The site on this target, an HPr-rel-A system PqqD family peptide chaperone from Psychrosphaera, poses a problem of mixed chemistry. Its strands and loops set aromatic and aliphatic side chains among histidines, hydroxyl groups and positive charges, so a binder has to cover greasy surface without stranding polar groups. The starting design is a helical minibinder of 80 residues.

Target sequence: MLKFRSNTVTRTHEGHGTYIYNIKLSETLFIPIDVETFFTALSSGVENKSELTEVIVQDLDCSEEHAMLAVDNTLNSLQQRALIES

Starting binder: SPEVQKQMMNLISILEVFLEALKQAESKKEIVQILKNAYKQVKALLKKNKNSPTFQKLAKQEIKQFKKEAKEIIKEKEKQ

A model of the two together, with the target as the first chain:
């Protein structure tokens, strides 16, 4: 399961991206993905990154390859900051 | 101007995430840390745009509103 660590807050800004803050970790991160449903899915938890890829393809009308790269880069950034439960 | 509008969208998004974090904070230590992080992010953005008087003026209005909303959230938490 891929899920945001508890106490994570997000705010998505269309045309720009999403700011993320974790209250307990005091970690702040900007992700240049403006798809709010992507971050809502991470807040609820998803079984695998394919579910996140589908959200990106659906909302941005981009290739699956581009969506997978964006998901991989985003998850790597989140994991490096301990923002994903594992 | 489009650049000022983009930078204002940045500022508003930063302030919104920290207001929501304040609503969810469970301790005074967390509130203090949230406010310190918010100040750091806002200060960086003000510095980035120091040569834009329009941005500075609009940002000060948004920061004033943020301080007001933050105080109300903190006051409400102290009641409960």

However plausible they look, all structures and binding effects here are computed, not measured. Each round alters the incumbent, the best design so far.

## Round 1: positions 9, 16 and 21

The M9->K/E16->L/A21->L variant is assessed first, and its predicted binding is weaker than the incumbent's. In the starting binder, these first-helix residues touch the target at H13 (from M9), R11 (from E16), and Y21 and I23 (from A21). The variant cannot be placed reliably, so no single change can be blamed.

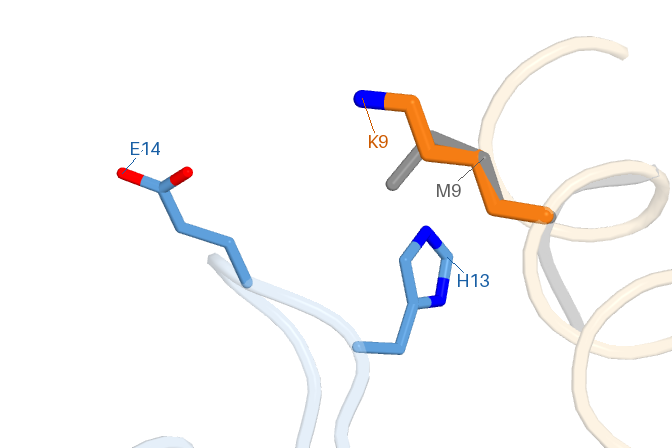
M9->K overlaid on the earlier pose near target H13 and E14, with the old side chain gray, the new one orange and target residues blue. Each close-up shows one of several predicted models, with close polar atoms joined by dashes; only those that persist from model to model count as bonds in the text.

## Round 2: position 20

After E20->K, predicted affinity is lower. Binder E20 lies against target V9 and R11, forming a salt bridge with the arginine. With lysine, the binder docks differently and this position meets target I23. Turning an attraction into a repulsion is the likely cost.

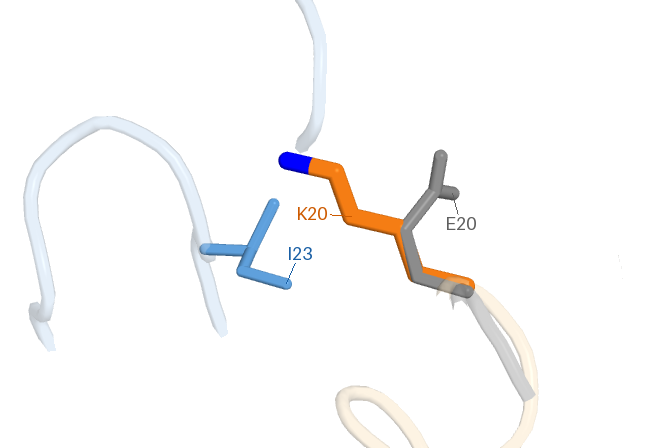
E20->K near target I23, with the old binder overlaid on the new pose.

## Round 3: positions 13, 14 and 16

The S13->R/I14->V/E16->K changes seem to hurt modelled binding badly. In the incumbent, S13 hydrogen-bonds to target H13, S13 and I14 rest on target Y19, and E16 rests on target R11. No dependable arrangement emerges for the variant. Two new positive charges near that arginine may be responsible, though the smaller valine could also matter.

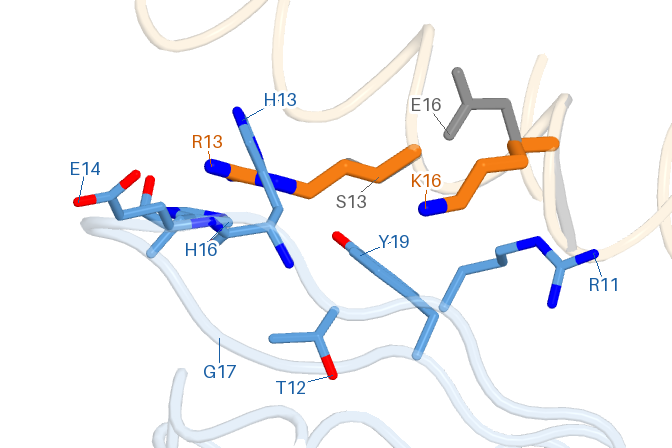
S13->R/E16->K overlaid on the earlier pose near target R11, H13, H16 and Y19.

## Round 4: position 24

With Q24->M, the binder is expected to hold the target less strongly. Q24, at the end of the first helix, only grazes target V9 and I23, while methionine settles against both. That looks like a good hydrophobic match, so the contacts do not explain the loss.

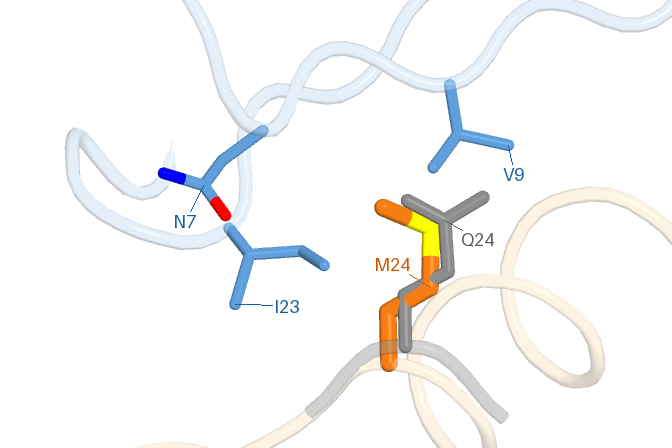
Q24->M beside target N7, V9 and I23.

## Round 5: position 41

Q41->E appears beneficial to predicted binding and is carried forward. Both side chains, on the second helix, merely brush target T28. The added negative charge may suit a site bearing arginine and lysine, but no direct contact accounts for the gain.

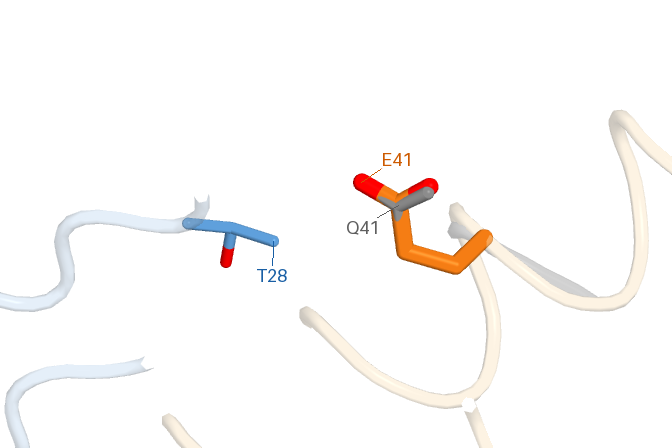
Q41->E beside target T28.

## Round 6: positions 24, 25 and 26

Think of Q24->N/A25->V/E26->Y as a large predicted downgrade. Binder N24 stays marginal, and V25, in the following loop, gains packing against target I23. Y26, however, cannot keep the salt bridge to target K24, and binder E30 loses its packing on target I23 and K24. These losses may outweigh gains elsewhere, including a salt bridge from binder E16 to target R11.

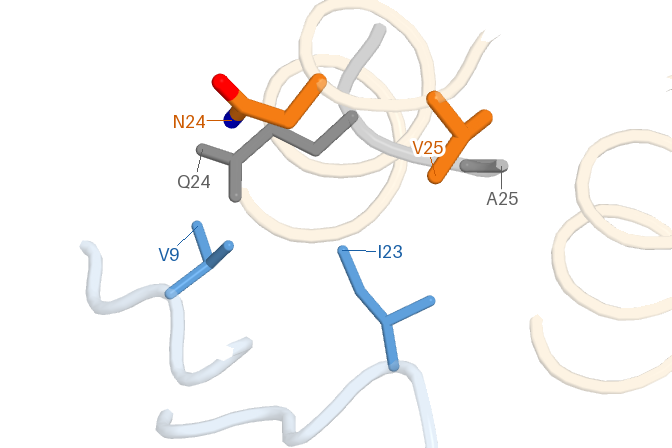
Q24->N/A25->V beside target V9 and I23.

## Round 7: positions 9 and 41

The variant assessed here is M9->F/E41->Q, and its computed binding is far weaker than the incumbent's. Binder F9 leans on target H13 as methionine does, and position 41 still skims target T28. Undoing round 5 probably contributes, but the phenylalanine's share is unknown.

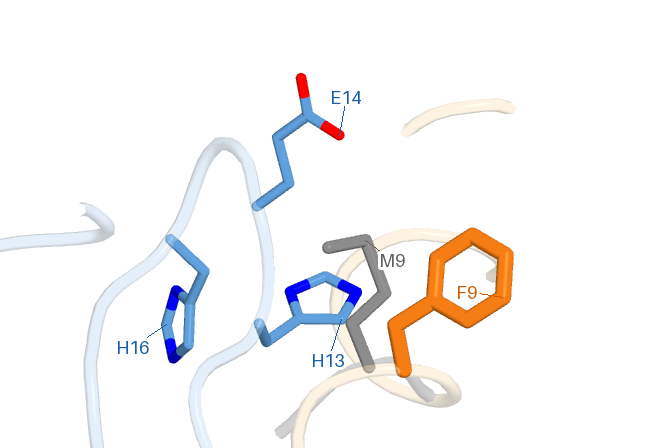
M9->F beside target H13, E14 and H16.

## Round 8: positions 16, 24 and 41

After E16->K/Q24->D/E41->L, predicted affinity is much lower. The incumbent's E16 lies against target R11, while Q24 and E41 hardly reach the target. The variant has no trustworthy pose. Lysine near the arginine is again a suspect, as is losing the glutamate at 41.

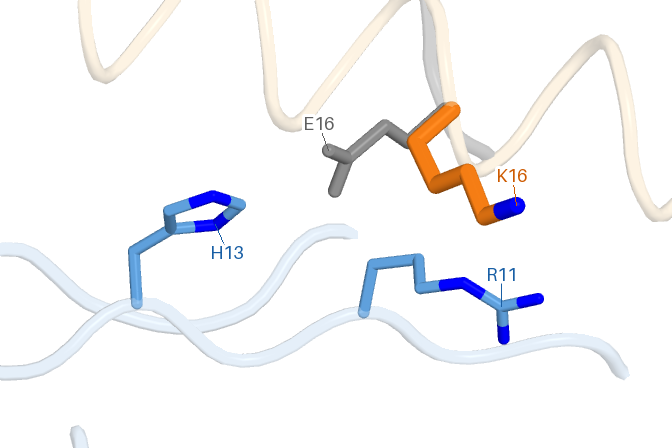
E16->K overlaid on the earlier pose near target R11 and H13.

## Round 9: positions 10 and 17

The N10->S/V17->L changes seem to help in the model, and both are kept. Binder S10 preserves the hydrogen bond to target H16, though not the packing. Binder V17 touches target T10, R11 and Y19, and the longer leucine also reaches target V9, I20 and Y21. Binder Q33 gains contact with target S26. Fuller hydrophobic coverage of the strands is a plausible cause, although leucine is not tested alone.

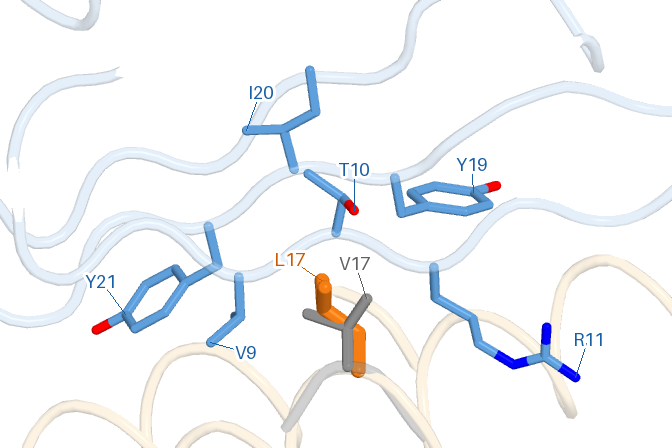
V17->L among target V9, T10, R11, Y19, I20 and Y21.

## Round 10: position 37

With N37->D, the binder is predicted to bind far less strongly. N37, on the second helix, lies against target Y21 and hydrogen-bonds to it. The variant docks differently, leaving D37 without a lasting partner. Aspartate adds charge and removes a hydrogen-bond donor, which this version of the binder apparently tolerates poorly.

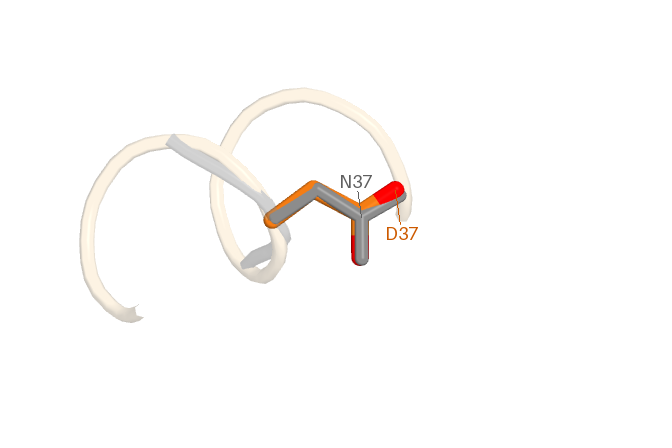
N37->D with the old binder overlaid on the new pose and no target residue close enough to draw.

## Round 11: position 37 again

N37->Y appears very detrimental to computed binding. The tyrosine covers target Y21, S26 and T28 and hydrogen-bonds to the S26 backbone. Yet on the first helix, S10 loses its bond to target H16, S13 its packing on target Y19, and E16 its packing on target R11. The bulky ring may win local contacts by levering that helix away.

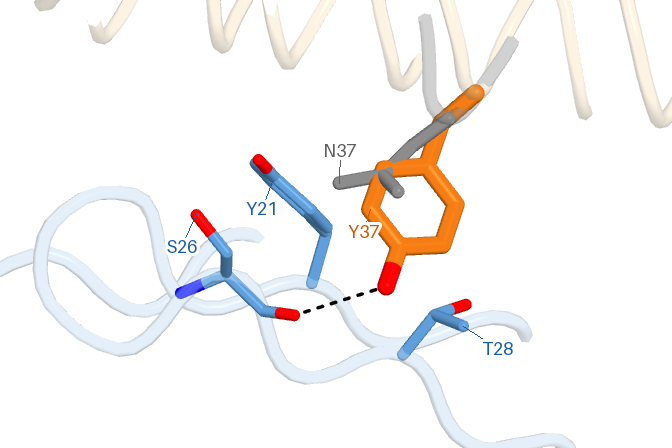
N37->Y beside target Y21, S26 and T28.

## Round 12: positions 3, 9 and 37

Think of E3->Y/M9->V/N37->D as a predicted upgrade, with all three changes entering the incumbent. Binder position 3 makes no lasting contact before or after. Binder V9 touches target H16 as well as H13, and D37 now packs against and hydrogen-bonds to both target Y21 and S26. Binder I34 gains target I23 and E41 settles onto target T28, although binder E26 loses its salt bridge to target K24.

The same aspartate fares badly alone in round 10, so its effect depends on its companions. Valine may favor a seating in which the carboxylate can accept bonds from two hydroxyls.

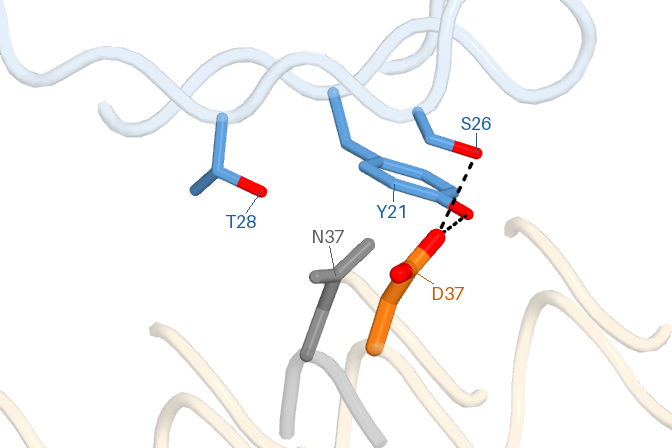
N37->D beside target Y21, S26 and T28.

## Round 13: positions 9, 18 and 30

For the V9->L/F18->Y/E30->K variant, modelled binding is far weaker than the incumbent's. The binder shifts, taking position 9 from target H13 and H16 to target Y19, T28 and L29. Binder Y18 loses the contact with target Y21, and K30 loses both target I23 and the salt bridge to target K24. Charge reversal is one likely cause, but a larger residue at 9 or a hydroxyl at 18 could also disturb the fit.

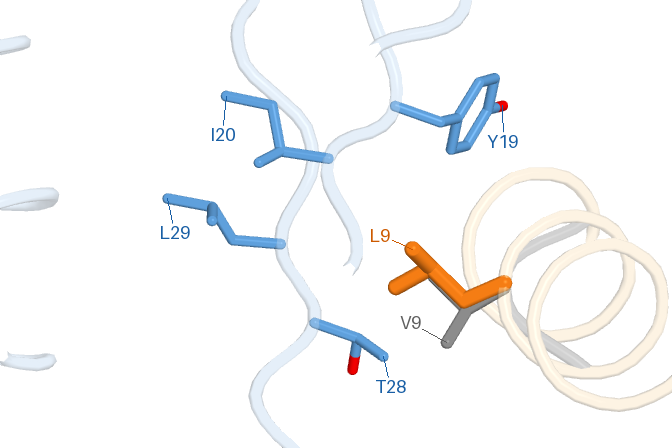
V9->L near target Y19, I20, T28 and L29, with the old binder overlaid on the new pose.

## Round 14: position 2

After P2->A, predicted affinity is about the same. Neither residue, at the start of the first helix, engages the target, and the incumbent keeps proline.

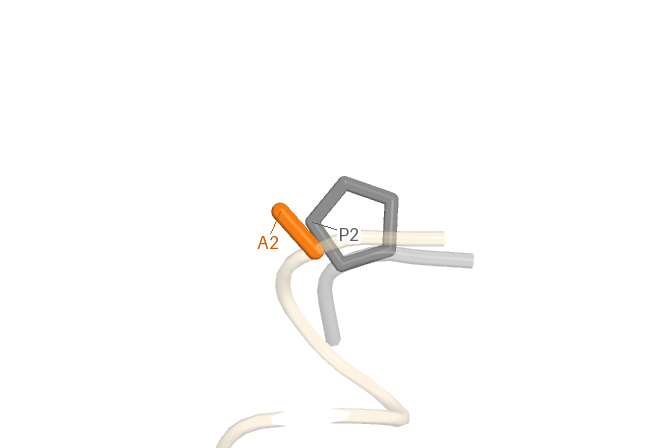
P2->A, with no target residue near enough to show.

## Round 15: positions 43, 52 and 61

The K43->R/S52->V/Q61->K changes seem to help predicted binding and are all retained. They sit in the binder's second helix, a loop and the third helix, respectively. None touches the target consistently before or after, so the contacts leave this gain unexplained.

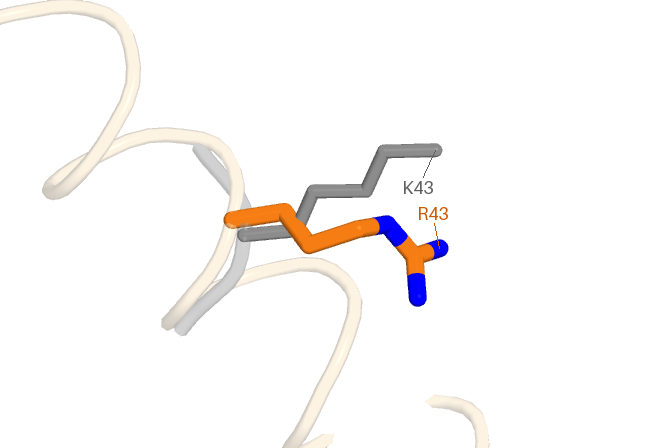
K43->R, with no target residue close enough to draw.

## Round 16: position 32

With V32->K, the binder is expected to bind about as strongly. This second-helix position stays clear of the target with either side chain, which may be why the charge is tolerated. Valine stays.

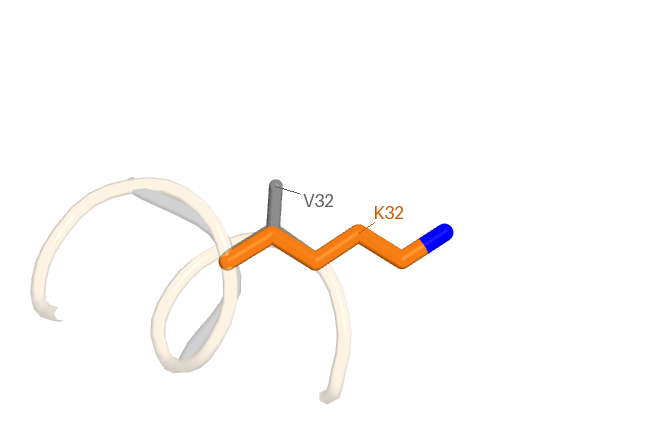
V32->K, with no target residue near enough to show.

## What the predictions favor

The best design is the one from round 15, predicted to bind far better than the start and with a confidently modelled interface. It carries E3->Y/M9->V/N10->S/V17->L/N37->D/Q41->E/K43->R/S52->V/Q61->K.

Final binder: SPYVQKQMVSLISILELFLEALKQAESKKEIVQILKDAYKEVRALLKKNKNVPTFQKLAKKEIKQFKKEAKEIIKEKEKQ

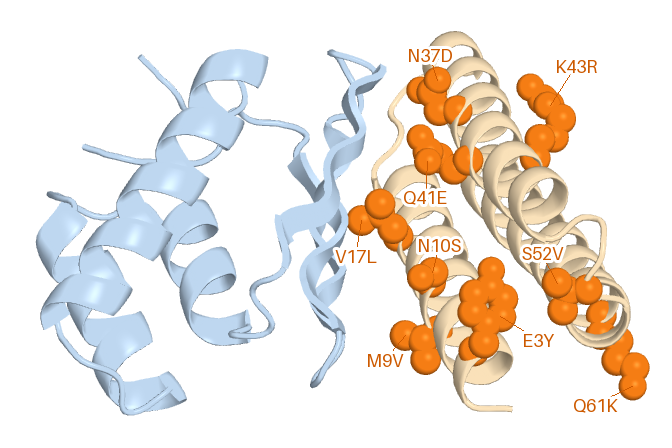
The final complex, with the target pale blue, the binder pale orange and side chains that differ from the start as orange spheres.

The predictions favor a hydrophobic center, with binder L17 spanning the strands, I14 on target Y19, and F18, A21 and I34 around target Y21 and I23. Beside it they favor compact side chains: valine at 9 against target H13 and H16, serine at 10 bonding to that H16, and serine at 13 on target Y19. Position 37 suits a small hydrogen-bonding partner for target Y21, with aspartate favored only alongside the changes at 3 and 9.

Around the edge, the predictions prefer glutamates. In the final model, binder E16 pairs with target R11 and E30 with target K24, while E20 and E41 rest on target V9 and T28. They disfavor lysine at 20, methionine at 24 and tyrosine at 37, the last two despite added local contacts. Positive charge at 13, 16 or 30 also looks best avoided, though that evidence comes only from combined changes.